Designing a minibinder for fungal cleavage and polyadenylation specificity factor subunit 5

The target is cleavage and polyadenylation specificity factor subunit 5, from fungi.

Target sequence: MSNTISLQPLSNFTFSTKESQPEEDPSVAARLQRLTNDYDAKGMRRTVEGVLVVHDHGHPHILMLQIANAFFKLPGHYLSPGEDESLGLKRRLDIQLTMDVNENTLPPGVSASGLSGASLGTDSFDLGGGDWEVGDCLGTWWRPNYETYMYPYTPPHVTKPKECKKLYLIHMPERKVLAVPKNMKLLAIPLFELYDNTARYGPQLAALVTALSKYDFVYL

Starting binder sequence: SLEEIREKLLEMIEATRKLRAIVDKPEIRNKYPGEAEELSKILQEASLIIEEIKYAFIKLVEEENQ

Folding the sequences together gives this model.
């Protein structure tokens, strides 16, 4: 029972569109400068990503974002210093995959500035990570320097890794509306498509098949 | 075509990742320590250039979809 995971069917989820998520940096040079400054001020970046597993008629699938019809990534983002990984991941999933909160999307008489945490316990309006459940860590990857590549361990010559990324299993709610930024696509990728397919998905995503092999799936 | 650019970009990313992994093997780093360090610096620079190409490709696709 400890390794049993219940998978919701893909058909339980509704997909809508929201405004594009802005690129954080305007250029590669700007990104590198910011990463360098952040490392000097805050130390190693901690990144968390969610592995959203569903099934289609008994075939496990992972929900992934695609940019430019080419580049796959998992929803998530880096954390603030000291931020809890589980709670921080839930917040990032809401930012990326739920409807934007602003005055035009709020019930009449409710403002975004008035939605501090104390007022949300009985609202009919869901603003946060109340229905995400963070499960096991499925992989840990380290960035050895300011480059694209990451390792699944810290090699002996890497003494100052710049980023640690953790991929967490997400236990999906029974149903949910997933709002997808319009500069991206949300795709359900079957596990057999990821198997041995680093050329298309990269090593981090391809390794998820093996990481998930320890579970017994129950297809709901 | 955009599809041809995408395919070649993905091939380039994969090839440079594999080369990086080879350069980092202990047998290479132990036998050729100076050369491995120099190659590692060059590969870091290459990854930044590849990232610039990726940024440009993403913008090109976004303009096509306007």
């Amino acid at each position: 029972m400890s390794n049993t995971i219940s998978l919701q069917p893909l058909s339980n989820f509704t997909f809508s569109t929201k405004e594009s998520q802005p690129e954080e940096d305007p250029s590669v040079a700007a990104r590198l400068q910011r990463l360098t400054n952040d490392y000097d001020a805050k130390g190693m970046r901690r990144t968390v990503e969610g592995v959203l597993v569903v099934h289609d008629h008994g075939h496990p699938h992972i929900l992934m974002l695609q940019i430019a019809n080419a580049f796959f990534k998992l929803p998530g983002h880096y954390l603030s210093p000291g931020e809890d990984e589980s709670l921080g991941l839930k917040r990032r999933l809401d930012i990326q995959l739920t409807m934007d909160v602003n005055e035009n999307t709020l019930p009449p008489g409710v403002s975004a500035s008035g939605l501090s945490g104390a007022s949300l316990g009985t609202d009919s309006f869901d603003l946060g990570g109340g229905d995400w459940e963070v499960g096991d860590c499925l992989g840990t990857w380290w960035r050895p320097n300011y480059e694209t590549y990451m390792y699944p361990y810290t090699p002996p010559h890497v003494t100052k890794p710049k980023e640690c990324k953790k991929l967490y299993l997400i236990h999906m709610p029974e149903r949910k509306v997933l709002a997808v930024p319009k500069n991206m696509k949300l795709l359900a990728i079957p596990l057999f498509e990821l198997y041995d397919n680093t050329a298309r998905y990269g090593p981090q995503l391809a390794a998820l098949v093996t990481a998930l092999s320890k579970y017994d799936f129950v297809y709901l | 075509s955009l599809e041809e650019i995408r395919e070649k970009l993905l091939e380039m990313i994969e090839a440079t990742r594999k080369l990086r992994a080879i350069v980092d093997k202990p047998e290479i780093r132990n036998k050729y320590p100076g050369e491995a360090e120099e190659l590692s610096k060059i590969l870091q620079e290459a990854s930044l250039i590849i990232e610039e190409i990726k940024y440009a490709f993403i913008k090109l696709v976004e303009e096509e979809n306007q």

Every structure and binding outcome described here comes from computational prediction rather than measurement.

1. The binder's I58, in helix 3, rests against the target's I67, A68 and F71. Is the I58->P variant predicted to bind more tightly than the starting design? No; predicted binding is far weaker, and the variant cannot be placed reliably on the target. Proline lacks a backbone amide hydrogen, so it probably distorts the helix while also removing a well-fitted hydrophobic side chain.

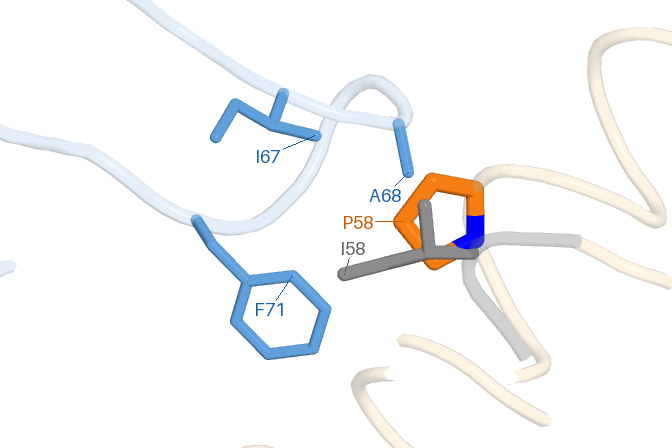
I58->P beside the target's I67, A68 and F71, with the old side chain in gray, the new one in orange and target residues in blue. Dashes in these pictures mark polar contacts in a single prediction; the text counts only contacts that most of the models share.

2. The binder's F57, also in helix 3, lies against the target's A68 and F71. Is the modelled binder improved by F57->A? It appears not; predicted binding worsens. Alanine only grazes F71, and contacts along binder helix 1 rearrange, with L10 losing the target's F71 and E14 its hydrogen bond to the target's T198. The large ring probably helps seat the binder on this hydrophobic patch.

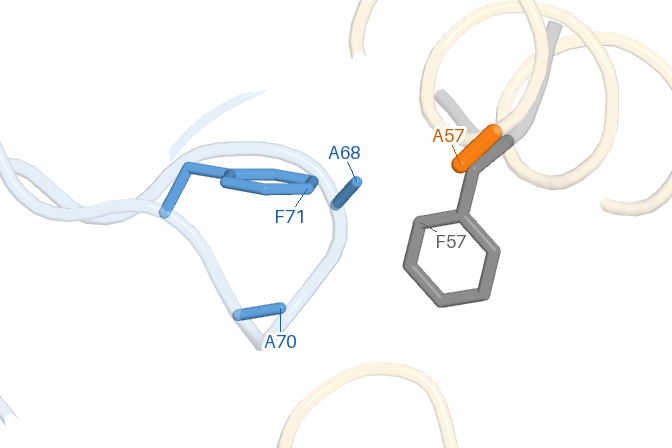
F57->A with the target's A68, A70 and F71.

3. The binder's K54, in helix 3, touches the target's F71. Does K54->Y make a better or a worse predicted binder? A worse one. Tyrosine still meets F71, and the binder's R29 gains a hydrogen bond to the target's H157, so the contacts do not explain the decline. A rigid ring may fit here less comfortably than lysine's flexible chain.

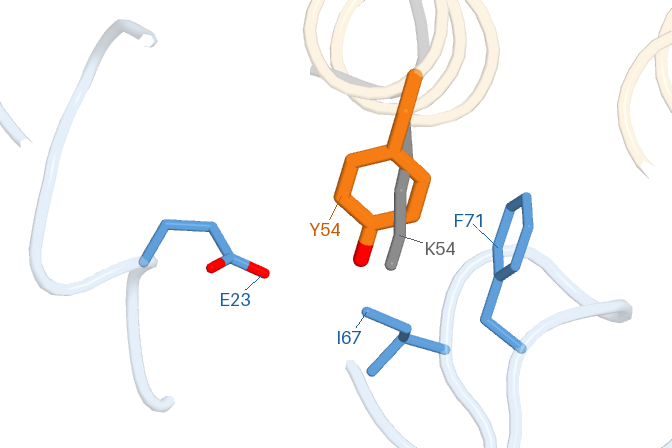
K54->Y with the target's E23, I67 and F71.

4. The binder's Y55, in helix 3, hydrogen-bonds to the target's E23 and touches its E23, S27 and V28. Does Y55->W make the modelled binder stick better? Yes, predicted binding improves, and this variant becomes the running best. Tryptophan gives up the hydrogen bond but keeps all three neighbors and adds the target's P26 and R31. Its broader ring system probably covers enough extra surface to outweigh the lost bond.

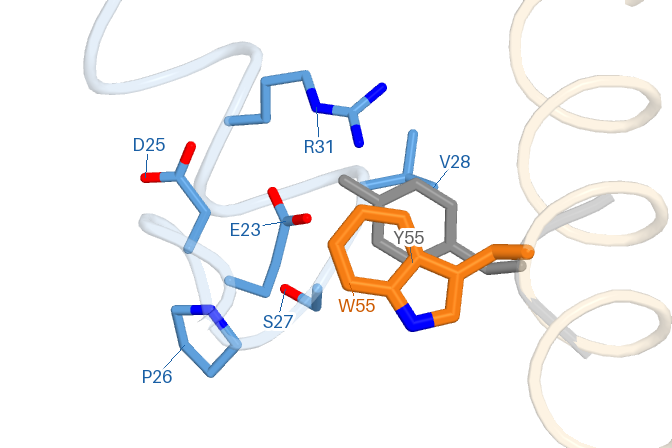
Y55->W with the target's E23, D25, P26, S27, V28 and R31.

5. The binder's R6, in helix 1, leans on the target's A70. What is the predicted effect of R6->K on complex formation? It is favored, and K6 joins W55 in the running best. Lysine keeps the A70 contact and hydrogen-bonds to the backbone of the target's N69, while the binder's R20 gains a hydrogen bond to the target's Y151. The compact amino group may reach the backbone more easily than arginine's broad tip.

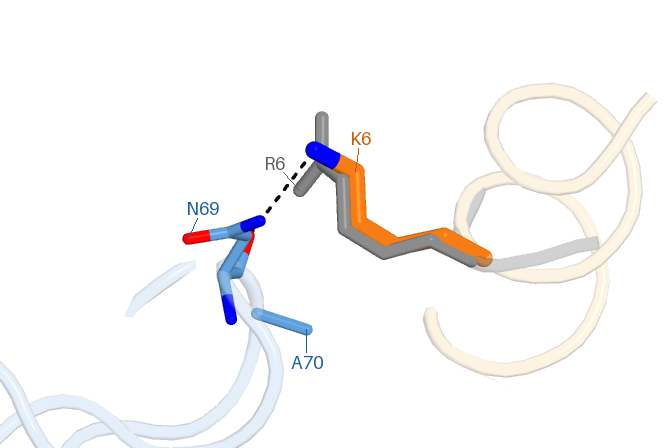
R6->K with the target's N69 and A70.

6. The binder's R29, in helix 2, lies against the target's H157. Is the R29->F variant predicted to bind more tightly than the running best? No; modelled binding is weaker. Phenylalanine still touches H157, and the binder's R17 gains a hydrogen bond to the target's T198, but its T16 and R20 lose theirs to the target's Y149 and Y151. A stiff, nonpolar ring may shift the binder along this loop.

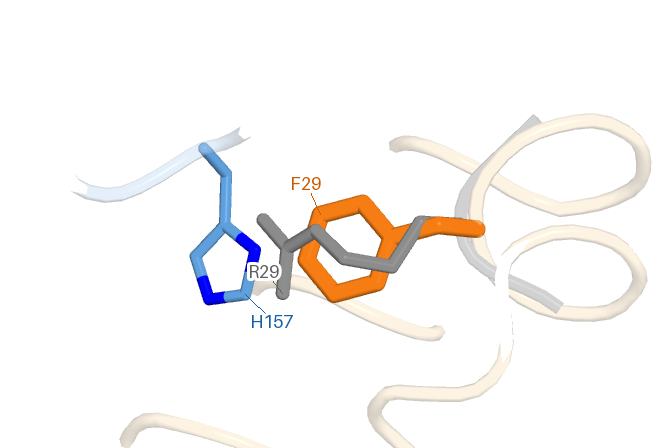
R29->F with the target's H157.

7. The binder's E52, in helix 3, touches the target's V28. Is the modelled binder improved by E52->L? It appears not; predicted binding worsens sharply. Leucine keeps V28, and the binder's L48 now reaches it too, but E14 loses the target's T198 and A199, and W55 loses the target's P26. The local contacts do not explain so large a drop. The missing negative charge or a shift of the whole binder could be responsible.

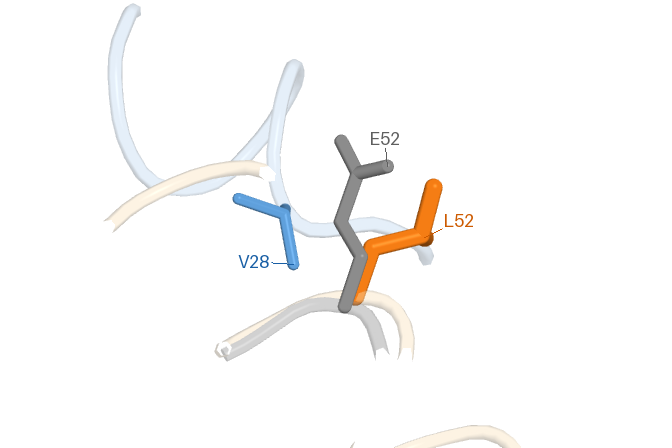
E52->L with the target's V28.

8. The binder's E62, near the end of helix 3, only brushes the target's N183. Does E62->M make a better or a worse predicted binder? Neither; it stays comparable, and the swap is not kept. Methionine makes fuller contact with N183, but a nonpolar chain against a polar residue at the rim probably adds little.

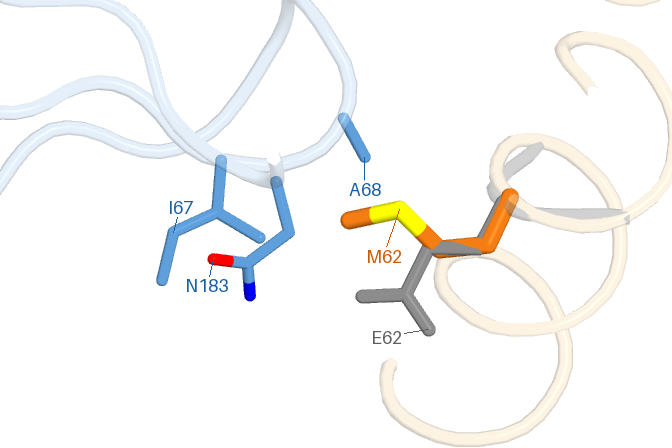
E62->M with the target's I67, A68 and N183.

9. The binder's D24, in helix 1, touches and hydrogen-bonds to the target's Y151 and H157. Does D24->P make the modelled binder stick better? No, predicted binding gets worse. Proline has no lasting contact with the target, and the binder's T16, R20 and R29 also lose contacts with the target's Y149, Y151 and H157, respectively. Both the missing carboxylate and a disturbed helix are plausible causes.

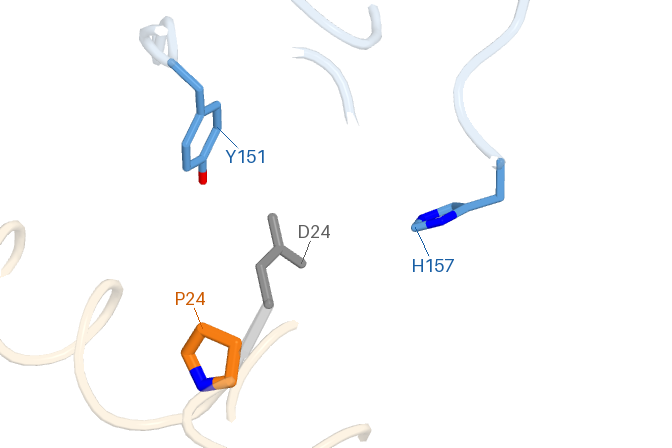
D24->P with the target's Y151 and H157.

10. The binder's I13, in helix 1, just skims the target's F71. What is the predicted effect of I13->M on complex formation? It is essentially unaffected, so I13 stays. Methionine settles against F71, and the binder's R17 gains a hydrogen bond to the backbone of the target's T198, while R20 loses its backbone bond to the target's Y151. These changes may cancel, or F71 may already be well enough covered.

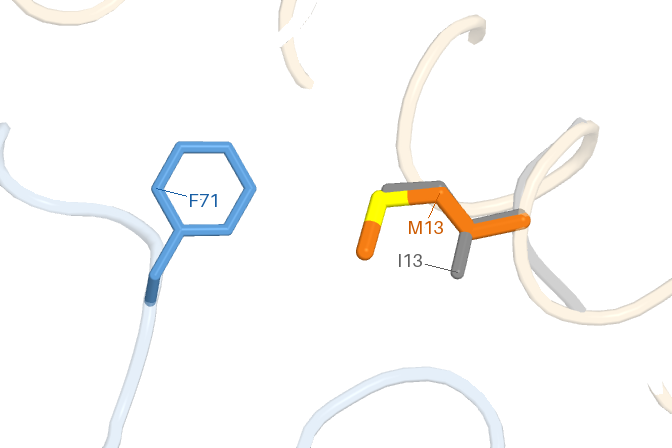
I13->M with the target's F71.

11. The binder's K54 still touches the target's F71, now in a design carrying K6 and W55. Is the K54->Y variant predicted to bind more tightly than this running best? No; predicted binding is far weaker, and no dependable bound arrangement emerges. There are no new contacts to interpret, but tyrosine has now fared poorly in both backgrounds, suggesting that its ring is a poor fit here.

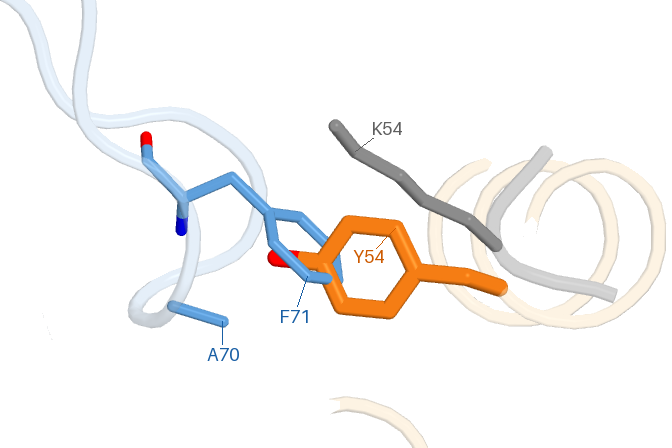
K54->Y laid onto the earlier design's pose, with the target's A70 and F71.

12. The binder's E14, in helix 1, hydrogen-bonds to the target's T198 and rests on its A199. Is the modelled binder improved by E14->W? It appears not; predicted binding falls steeply. Tryptophan touches both residues but forms no hydrogen bond, and the binder's T16 and R20 lose theirs to the target's Y149 and Y151. This site probably needs a hydrogen-bond acceptor more than added bulk.

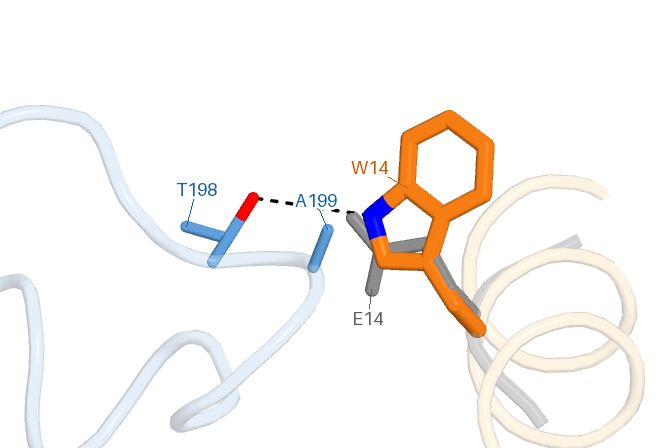
E14->W with the target's T198 and A199.

13. The binder's R17, in helix 1, lies against the target's Y149 and P203. Does R17->N make a better or a worse predicted binder? A worse one. Asparagine keeps Y149 but no longer reaches P203. Hydrogen bonds from the binder's E14, T16 and R20 to the target's T198, Y149 and Y151 also disappear. Arginine's length, charge or both may help hold this helix in position.

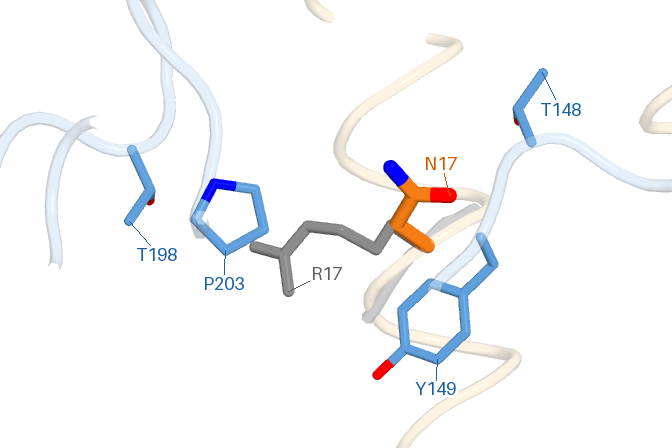
R17->N with the target's T148, Y149, T198 and P203.

14. The running best still has R17 spanning the target's Y149 and P203. Does R17->Y make the modelled binder stick better? No, predicted binding worsens. Tyrosine reaches both residues, yet the binder's T16 and R20 lose their hydrogen bonds to the target's Y149 and Y151. Reach alone therefore seems insufficient. Both replacements lack arginine's combination of a long, flexible chain and a positive charge, which may be what matters.

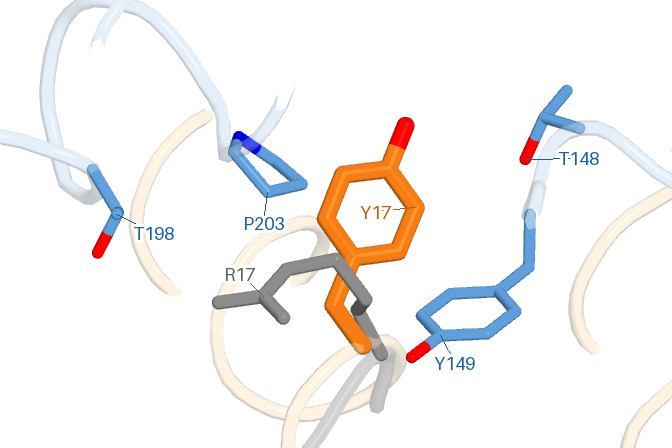
R17->Y with the target's T148, Y149, T198 and P203.

15. The binder's E14 remains hydrogen-bonded to the target's T198 and in contact with its A199. What is the predicted effect of E14->R on complex formation? It is strongly disfavored. Arginine retains only A199, and the binder's R20 loses its backbone bond to the target's Y151. Like tryptophan, arginine is larger than glutamate and has no side-chain acceptor, which supports the idea that the carboxylate is important.

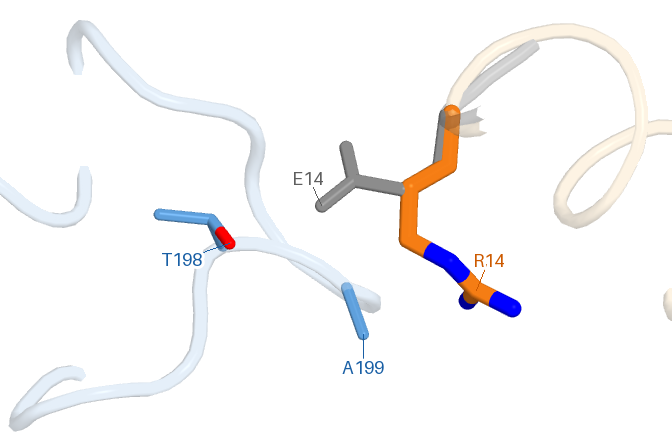
E14->R with the target's T198 and A199.

16. The binder's R20, in helix 1, forms a salt bridge with the target's E147, touches its Y149 and makes side-chain and backbone hydrogen bonds with its Y151. Is the R20->A variant predicted to bind more tightly than the running best? Yes, modelled binding is tighter, and A20 is carried forward. Alanine keeps the Y149 contact and the backbone bond but gives up the other two. The binder's T16 loses its bond to Y149, and W55 trades the target's P26 for D25. These contacts do not explain the gain. A small, helix-favoring residue may sit more easily here, and an exposed salt bridge often contributes little.

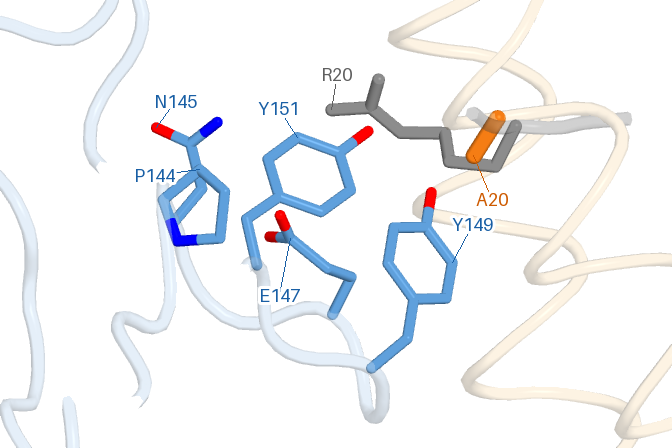
R20->A with the target's P144, N145, E147, Y149 and Y151.

17. The binder's E45, in helix 3, makes no persistent contact with the target. Is the modelled binder improved by E45->K? It appears not; predicted binding hardly changes, and E45 stays. Lysine is equally out of reach, which probably explains why reversing the charge matters so little.

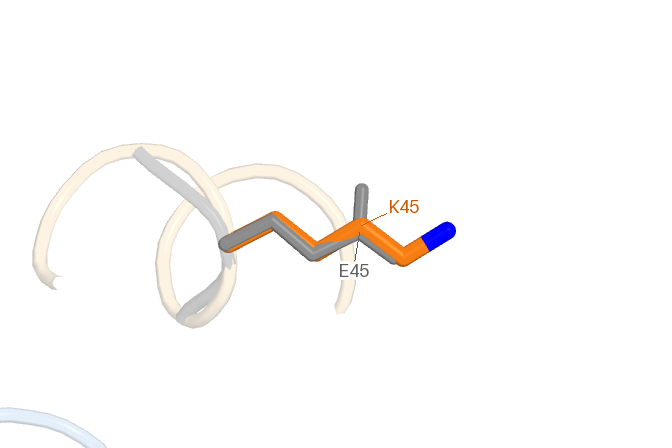
E45->K, with no target residue near enough to be drawn.

18. The binder's E51, in helix 3, touches the target's V28, R31 and T148 and forms a salt bridge with R31. Does E51->S make a better or a worse predicted binder? A worse one. Serine keeps only V28. Glutamate probably contributes both the charge that pairs with R31 and the length to reach T148.

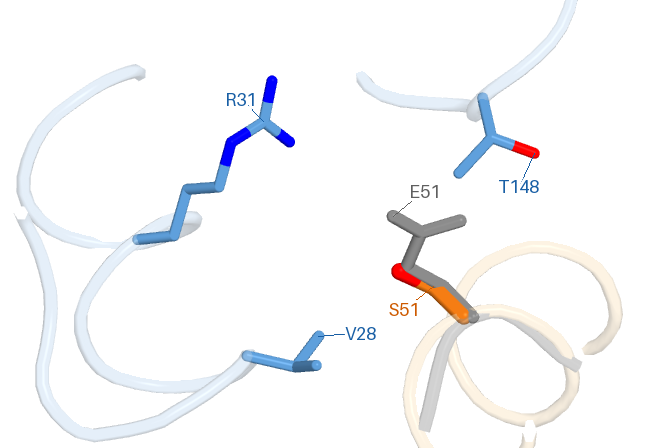
E51->S with the target's V28, R31 and T148.

The best design overall carries R6->K + R20->A + Y55->W. It is predicted to bind far better than the starting design, and its interface is modelled with confidence.

Final binder sequence: SLEEIKEKLLEMIEATRKLAAIVDKPEIRNKYPGEAEELSKILQEASLIIEEIKWAFIKLVEEENQ

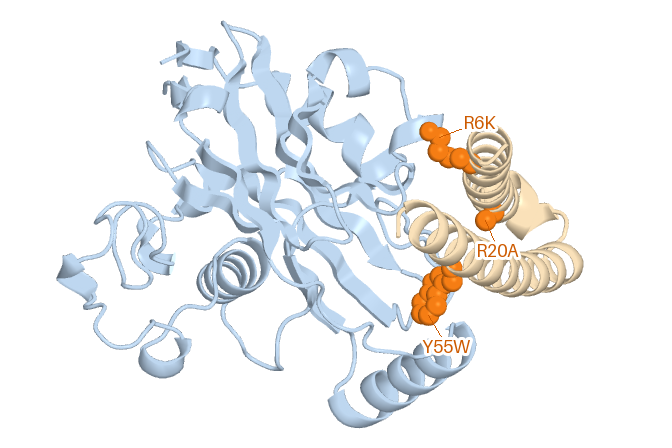
The whole final complex, with the target in pale blue, the binder in pale orange and the side chains that differ from the start as orange spheres.

Around the target's I67, A68 and F71, the predictions favor hydrophobic coverage from binder F57 and I58, accompanied by L9, L10 and V61, whose roles are untested. Beside this patch, lysine is preferred to arginine at binder position 6 and to tyrosine at 54. The target's stretch from D25 to R31 favors a broad tryptophan at binder position 55 and glutamates at 51 and 52, with E51 pairing with the target's R31.

Elsewhere along binder helix 1, the predictions favor glutamate at 14 to hydrogen-bond with the target's T198, arginine at 17 across its Y149 and P203, a small alanine at 20, and aspartate at 24 to bond with its Y151 and H157. Binder R29 is also preferred to phenylalanine beside H157.

The predictions argue against proline at binder positions 24 and 58, against shortening 17, 51 or 57, and against replacing the charged residues at 14, 17, 29, 52 and 54 with the aromatic or hydrophobic ones tried. The swaps at 13, 45 and 62 make little difference. On this target, an added contact does not guarantee better predicted binding, and a lost salt bridge does not rule it out.